# Substitutions in a minibinder against a phospholipase D-like protein

The target is a phospholipase D-like domain-containing protein from Gammaproteobacteria.

Target sequence: MTDLYTNRNSRQDFVKHAFTHHIQNNMDIFIASAFFTEFNVIDSLLEKGCHIRIIVRLGFPTSPFALEKLLSHKNVEARFFTNNSFHPKLYIFGDSSLLVGSANLTNAALLTNQEVMVSLNSEDHRFEELTSLFSNYWESANVLSKEAIKDYKLSLIH

Starting minibinder: MVEKIVEYMKKNGSDEDLIQVVSDMEGKTVKEIFRGIFAALQKKGYEISEAFYDYLMKLYEEEQ

Structure prediction before any mutation:
Amino acid sequence: MTDLYTNRNSRQDFVKHAFTHHIQNNMDIFIASAFFTEFNVIDSLLEKGCHIRIIVRLGFPTSPFALEKLLSHKNVEARFFTNNSFHPKLYIFGDSSLLVGSANLTNAALLTNQEVMVSLNSEDHRFEELTSLFSNYWESANVLSKEAIKDYKLSLIH
Amino acid sequence: MVEKIVEYMKKNGSDEDLIQVVSDMEGKTVKEIFRGIFAALQKKGYEISEAFYDYLMKLYEEEQ
């Protein structure tokens, strides 16, 4: 039984495994990750019929290619901040559990970096506090668009 | 670092101009080299390929 994901011990200890273990078909998924480069996890959730709300920072190293893929899917709503202080790593799996800790949505964080992530179920009093925090982020975040991605690509020069 | 990136670029058929930009960045961080590559490609009207971006991101993550 894994409440802890560290990328050290077994396949079940990989952060990526949390995105299999906690997922049910047609689940609503809420993601706030400062950096986003790994679309394959999103794609696997979409294959299960999940609906995704994702908030990222438009700042290096977030991938403009991964962002473009988000916009191509109707079951994905994507928003962003440009502010360097936006640094959460919060993954909410419907109304049943969530994952919080060190790991951004990147291949290294999911599989190879030494990470510390903890899951909470809905019986934890902090579950509601963290889902409310996501809602506050969501309400403040800017809607992702092709124009925003174009501007982000230009900002990578500077 | 620069040598690794230049070797990758040569193996993947990058323009000599672009390779020279990176070659001139000895001692710079992966992030600084990335910005130089992106700027040089923008000047030519090109976008960085996803594969090249992913390669540089891999190097950036290893530096952390």

All structures and binding changes here are computed from modelled interfaces, and none is measured.

1. The first mutant changes F to M at binder position 34, in helix 3, and Y to H at position 60, in helix 4. The starting design, which serves as the baseline, has no reliable placement on the target, so neither old residue has known contacts. With these substitutions, the binder is predicted to grip the target about as well as before. Its placement remains uncertain, and the baseline stands.

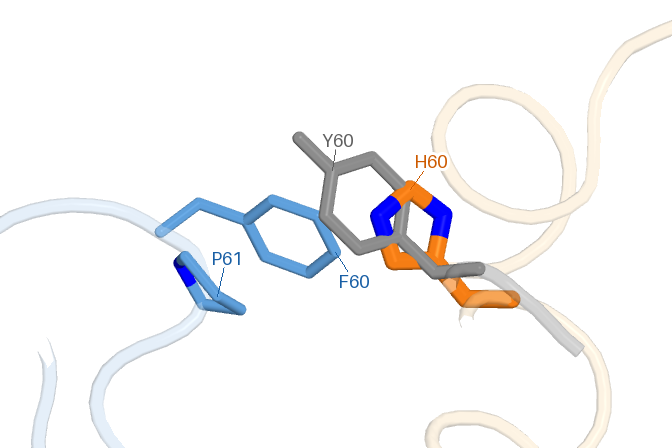
Y to H at position 60 near target F60 and P61, with the old side chain gray, the new one orange and target residues blue. Throughout, dashed lines are the polar contacts of just the one model drawn; a bond that most other predictions lack is treated as absent in the text.

2. E to Y at position 50 replaces an acid in helix 4, still without assigned partners, with an aromatic ring. In predicted binding, the advantage goes to the baseline. The mutant has no dependable pose from which to read a cause.

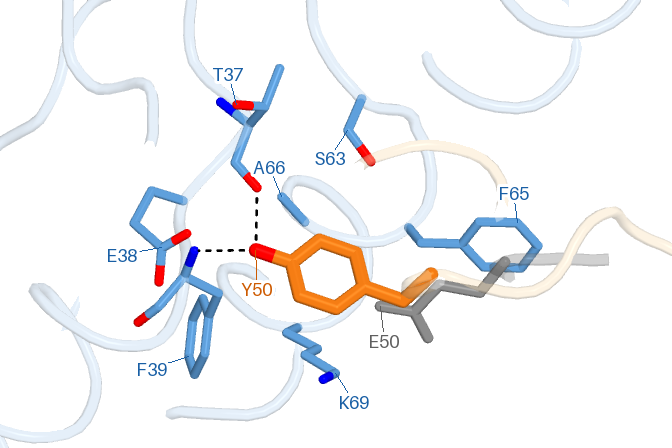
E to Y at position 50, with target residues including S63, F65 and K69.

3. This mutant combines F to V at position 38 in helix 3 with E to Q at 50 and Y to K at 60, all sites with undefined contacts. Given these substitutions, it is expected to fall short of the baseline in binding. Two rings and an acid disappear together, and the uncertain structure cannot show which matters.

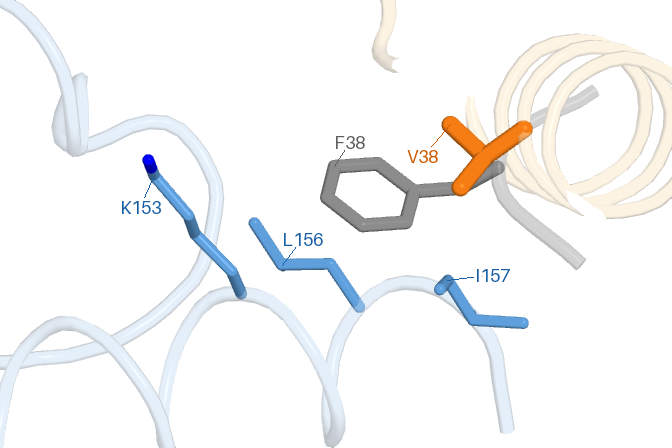
F to V at position 38, with target K153, L156 and I157.

4. E to D at position 50 keeps the charge but shortens a side chain whose partners are unresolved. Predicted binding deteriorates. No trustworthy pose emerges, although the result suggests that negative charge alone is insufficient here and that reach may count.

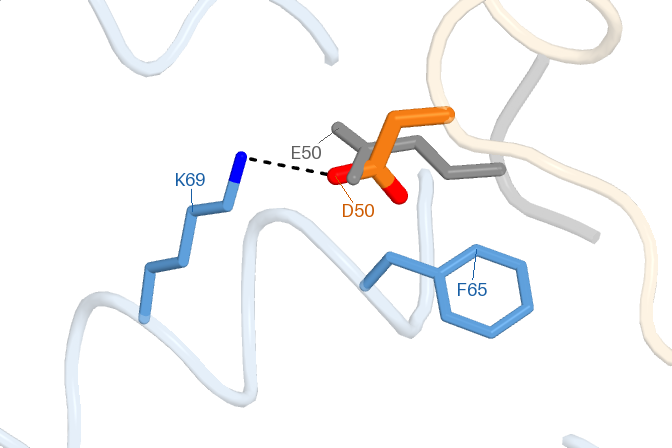
E to D at position 50, with target F65 and K69.

5. The substitutions are F to Y at position 38 and Q to R at 42, both in helix 3, and I to E at 48, in the following loop. None of the old residues has established contacts. The modelled grip on the target is worse. All three sites become more polar, but without a settled pose no single one can be blamed.

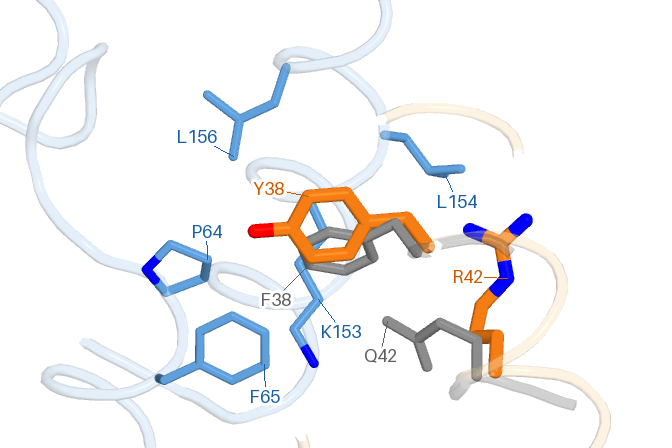
F to Y at position 38 and Q to R at 42, with the old binder laid onto the new pose near target P64, F65, K153, L154 and L156.

6. Here I to V at position 33 in helix 3 accompanies I to F at 48 and D to R at 54 in helix 4, again at sites without known partners. The binding prediction favors the baseline. The docking stays ambiguous, leaving the effects of size and charge reversal unseparated.

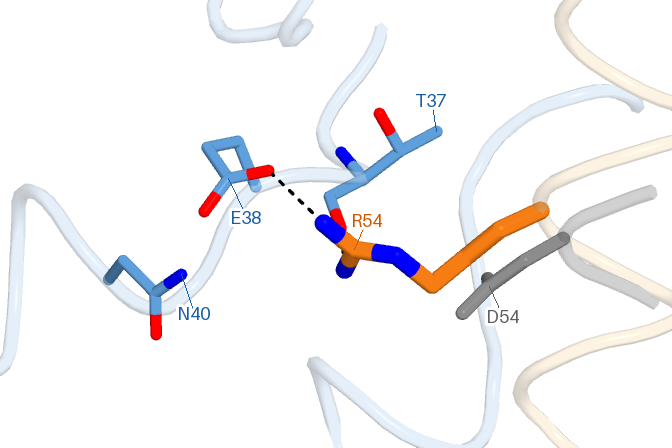
D to R at position 54, with target T37, E38 and N40.

7. Q to H at position 42 puts an imidazole ring in place of an amide with no assigned contacts. The mutant is expected to surpass the baseline in binding, and replaces it. The binder now adopts a well-defined pose, with H42 lying against target I157. The flat ring plausibly offers this aliphatic side chain a better surface than the flexible glutamine does.

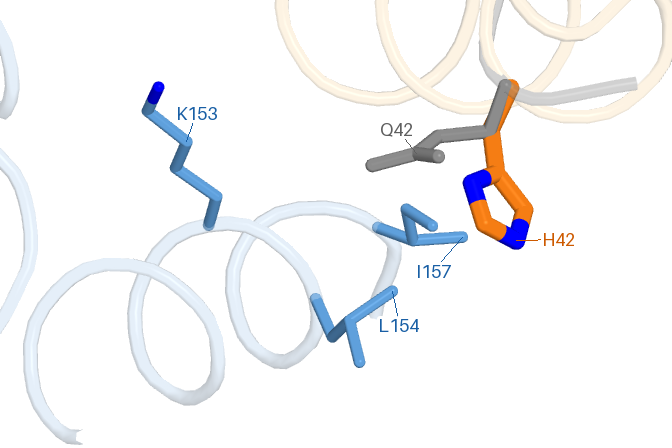
Q to H at position 42, with target K153, L154 and I157.

8. F to Y at position 34 is paired with F to R at 38. In the baseline, binder F34 rests on target F60, and binder F38 on target L156 and I157. Predicted binding deteriorates, and the pose becomes unreliable again. A hydroxyl and a positive charge both arrive beside nonpolar target residues, and either could be responsible.

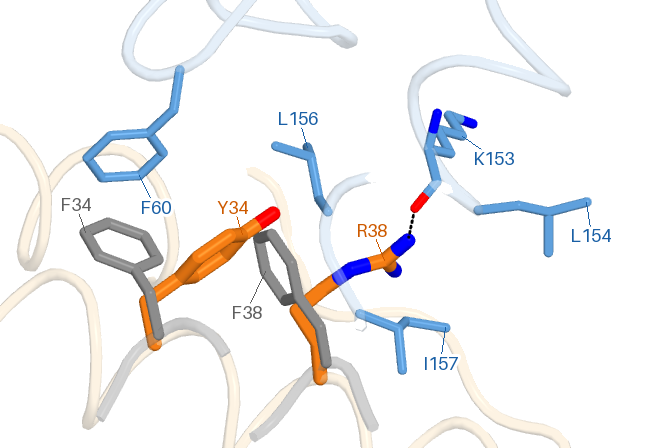
F to Y at position 34 and F to R at 38, with target residues including F60, L156 and I157.

9. E to A at position 61 truncates a helix 4 glutamate that lies against target A108. With this substitution, the binder is predicted to hold the target less well. The defined pose is lost, which suggests that the glutamate helps locate this end of the helix, although one contact with alanine hardly explains how.

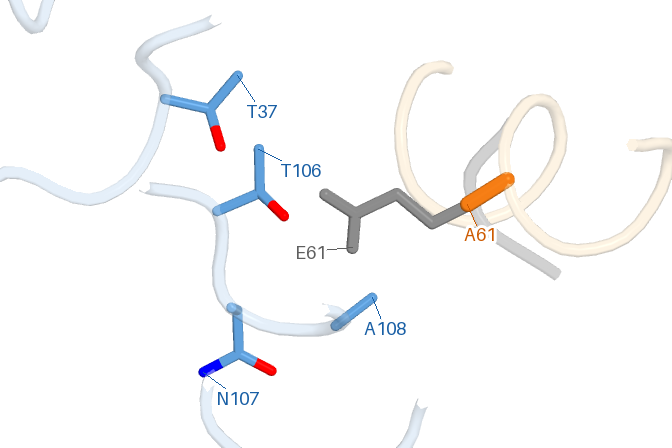
E to A at position 61, with target T37, T106, N107 and A108.

10. Y to W at position 53 enlarges an aromatic residue in helix 4. The tyrosine hydrogen-bonds to the backbone of target P61 and T62 and contacts S63, P64 and F65. The predicted advantage goes to the mutant, which becomes the baseline. Binder W53 gives up those hydrogen bonds but keeps the other three contacts and adds target F60 and L156. The broader indole probably covers more nonpolar surface, bridging two separate stretches of the target chain.

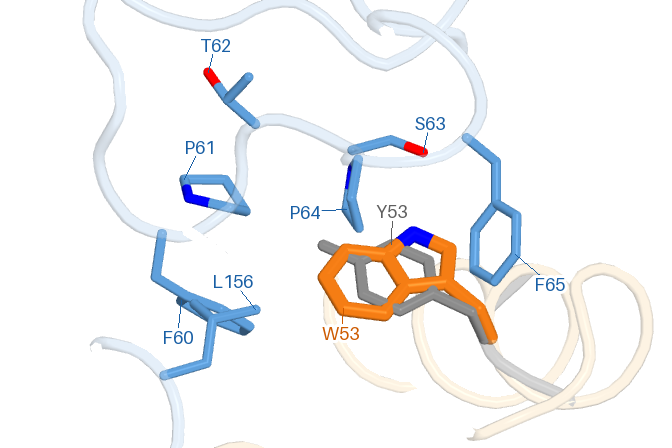
Y to W at position 53, with target F60 through F65 and L156.

11. This mutant carries R to Q at position 35, F to D at 38 and M to A at 57. Binder R35 contacts target I157 and H158, F38 contacts L156 and I157, and M57 lies on the target's F60 and P61. The mutant is expected to bind better and is carried forward. Binder Q35 and D38 only graze the target, A57 retains target P61, and binder I48 leaves target F65. However, binder F34 gains target L156, and W53 gains both packing and a backbone hydrogen bond with target P61. Smaller neighbors may let these rings settle closer, though no substitution is tested alone.

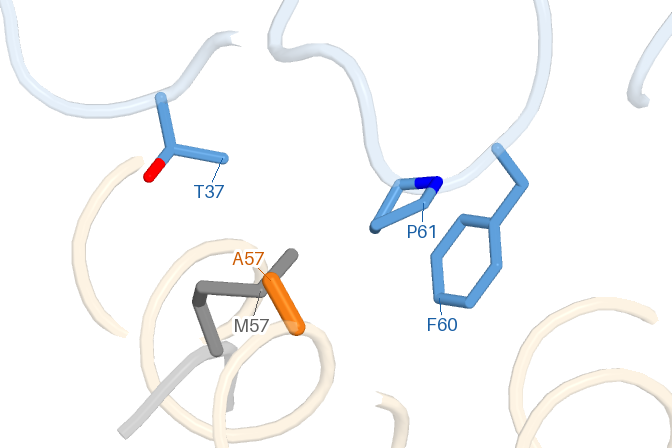
M to A at position 57, with target T37, F60 and P61.

12. K to D at position 58 comes with Y to F at 60, both in helix 4. The lysine just brushes target A108, while the tyrosine sits among target F35, F60 and P61. Predicted binding improves, and both substitutions enter the baseline. Binder D58 hydrogen-bonds to target N107 and the backbone of A108, and also presses against A108. Binder F60 keeps all of the tyrosine's partners. A short hydrogen-bond acceptor and a wholly nonpolar ring each seem suited to their surroundings, but their contributions cannot be separated.

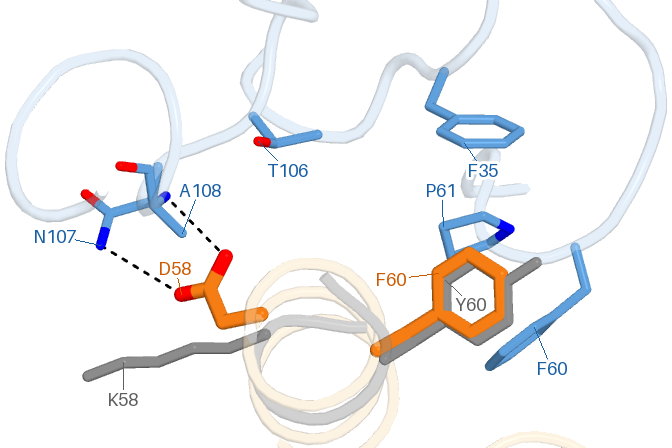
K to D at position 58 and Y to F at 60, with target F35, F60, P61 and T106 through A108.

13. E to A at position 61 returns in the present baseline, where the glutamate hydrogen-bonds to target N104 and T106 and packs against T106. The modelled grip is far worse. Alanine makes only a glancing contact with target N113, and binder D58 loses its hydrogen bond to target N107. The two acids appear to form a coupled polar anchor, consistent with the loss of pose in mutant 9.

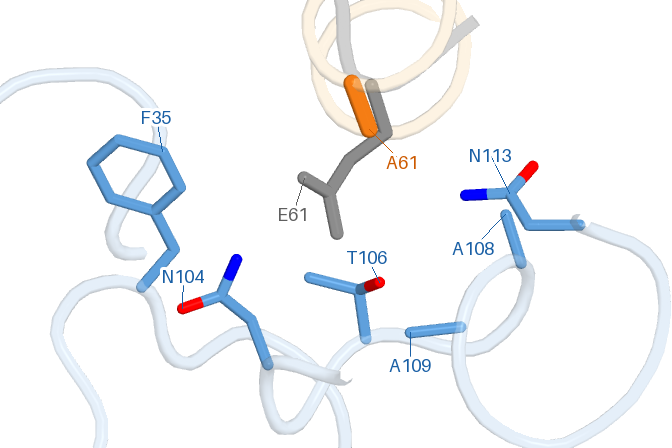
E to A at position 61, with target residues including N104, T106 and N113.

14. The substitutions are K to M at position 31 and Q to E at 35, in helix 3, and E to S at 50. Binder K31 contacts target F60, Q35 skims L156, and E50 lies on F65 while forming a salt bridge with target K69. Predicted binding favors the baseline. M31 and S50 keep the packing contacts and E35 has no stable partner, while the salt bridge and the bond from binder D58 to target N107 vanish. New packing by binder E47, W53 and E61 apparently does not compensate. A need for glutamate's charge and length at 50 would also fit mutants 2, 3 and 4.

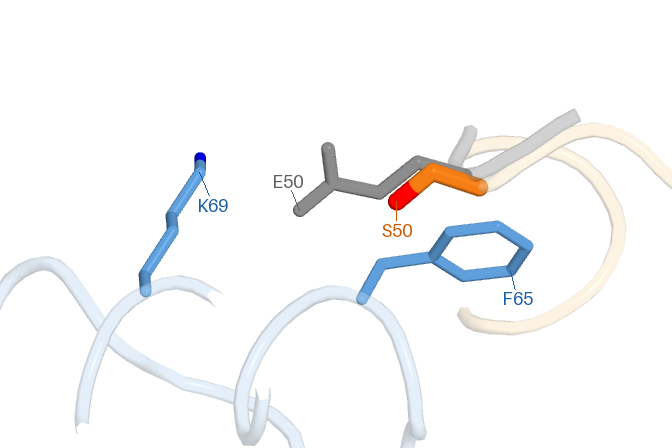
E to S at position 50, with target F65 and K69.

15. D to M at position 38 is combined with A to R at 39, in helix 3. The aspartate only grazes target L156 and I157, and the alanine has no persistent contact. The mutant is expected to surpass the baseline in binding, and takes its place. Binder M38 packs against target L156, while R39 lightly meets I157 and H158. Binder I48 regains target F65, although a salt bridge between binder E47 and target K153 is lost. Methionine is a plausible match for the leucine, but arginine may share the credit.

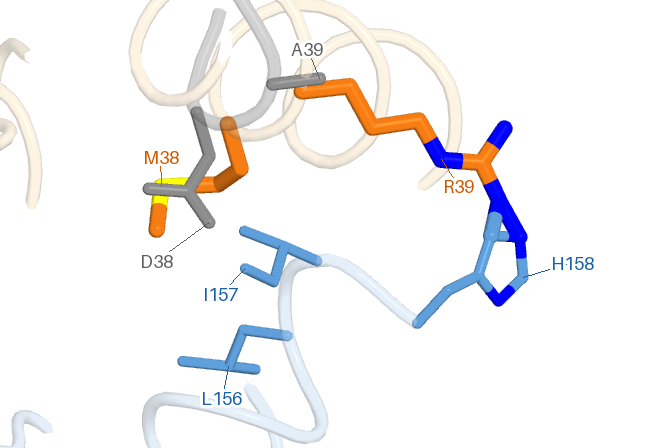
D to M at position 38 and A to R at 39, with target L156, I157 and H158.

16. I to E at position 48 puts a charge on the binder's loop, where isoleucine lies against target F65. Predicted binding deteriorates sharply. The glutamate still reaches F65, and binder R39 gains a hydrogen bond to the backbone of target I157, but binder M38 loses target L156 and W53 loses target F60. A carboxylate is probably costly to shield from water beside a phenyl ring, and the disturbance seems to spread through the nonpolar interface.

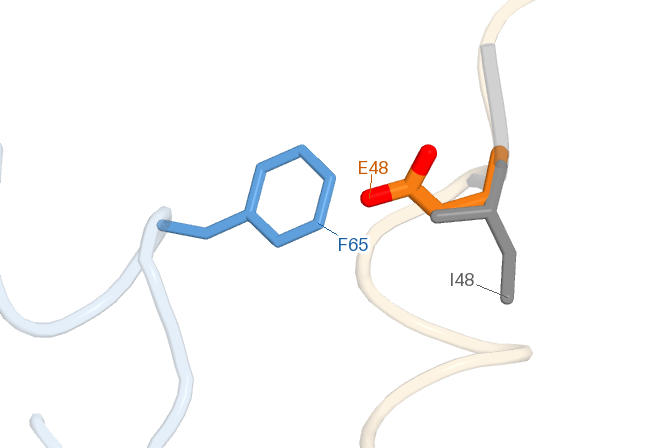
I to E at position 48, with target F65.

17. Helix 4 receives A to N at position 57, F to W at 60 and E to L at 62. Binder A57 rests on target P61, binder F60 contacts the target's F35, F60 and P61, and binder E62 brushes target N113. With these substitutions, the predicted grip is much weaker. N57 only skims target T37 and P61, W60 misses target F35, and L62 has no lasting contact. Binder R39 and E61 each gain an interaction, but W53 loses target F60 and P61, including its hydrogen bond. Added bulk at 57 or 60 may push the helix out of position.

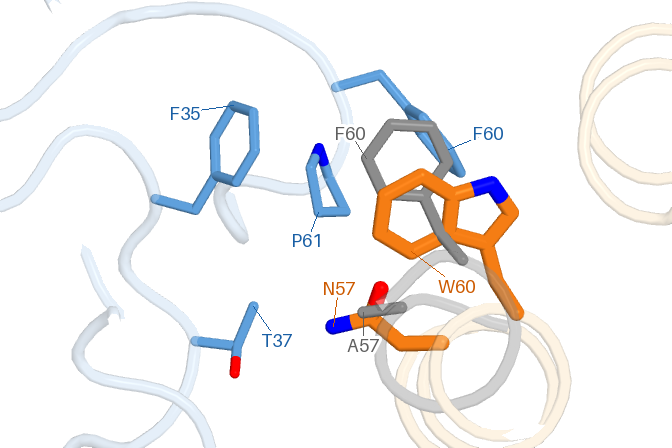
A to N at position 57 and F to W at 60, with target F35, T37, F60 and P61.

18. F to Y at position 34, now alone, adds a hydroxyl to a ring that contacts target F60 and L156. The baseline has the advantage in predicted binding. Tyrosine keeps both partners, but binder M38 loses target L156. The hydroxyl gains no hydrogen bond to the target and may crowd this nonpolar patch, which could also contribute to the result of mutant 8.

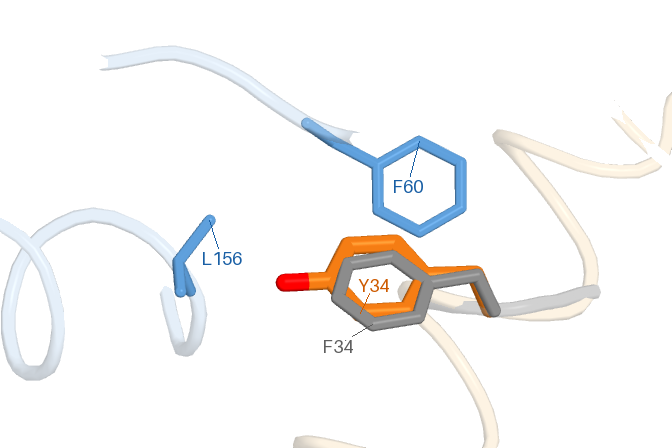
F to Y at position 34, with target F60 and L156.

19. D to S at position 54 accompanies A to L at 57. The aspartate lightly touches target T37 and S63, and the alanine rests on target P61. The mutant is expected to fall far short of the baseline in binding. S54 has no stable contact, while L57 packs against target T37 and P61. Binder R39 and E47 gain polar interactions, but W53 loses target T62 and its hydrogen bond to P61, and binder D58 loses its bond to target N107. W53 also lacks the P61 bond with methionine or asparagine at 57, suggesting that this site needs to stay small, though the serine may contribute too.

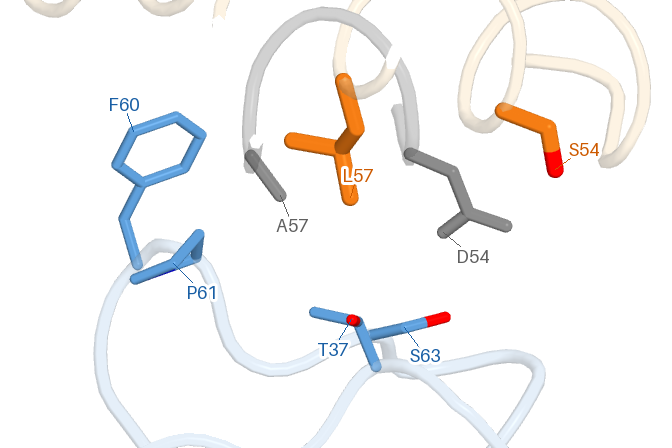
D to S at position 54 and A to L at 57, with target T37, F60, P61 and S63.

The best design overall is mutant 15, which has a confidently modelled interface and is predicted to bind far better than the start. It differs from the starting binder by Q35, M38, R39, H42, W53, A57, D58 and F60.

Final sequence: MVEKIVEYMKKNGSDEDLIQVVSDMEGKTVKEIFQGIMRALHKKGYEISEAFWDYLADLFEEEQ

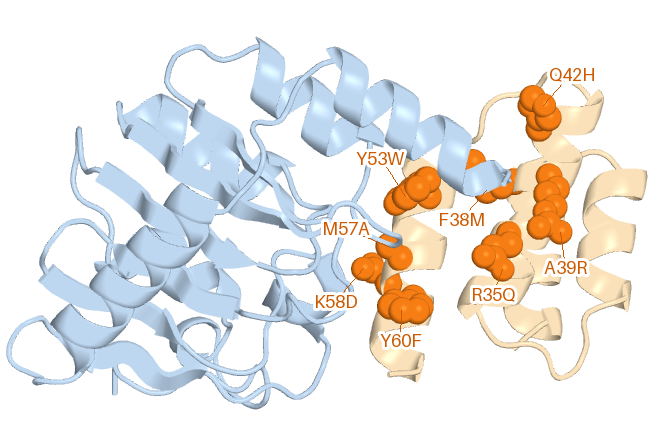
The final complex, with the target pale blue, the binder pale orange and side chains that differ from the start shown as orange spheres.

Against this target, the predictions favor a largely nonpolar binding face flanked by acidic anchors. At its center is tryptophan at binder position 53, spanning target F60 through F65 and L156 and hydrogen-bonding to the backbone of P61. From helix 3, phenylalanine at 34 covers target F60 and L156, methionine at 38 meets L156, and histidine at 42 meets I157. Isoleucine at 48 covers target F65, a small alanine at 57 accommodates target P61, and phenylalanine at 60 lies among the target's F35, F60 and P61.

The favored anchors are glutamate at binder position 50 for target K69, aspartate at 58 for target N107 and the A108 backbone, and glutamate at 61 for target N104 and T106. Support for the residues at 38, 57, 58 and 60 comes only from combined substitutions and is less certain.

The predictions disfavor an acid at binder position 48, a hydroxyl on the ring at 34, replacement of the glutamate at 50 or 61 and, more tentatively, bulk at 57 or a larger ring at 60. A new contact appears to be worth little when it disturbs W53 or the acidic anchors.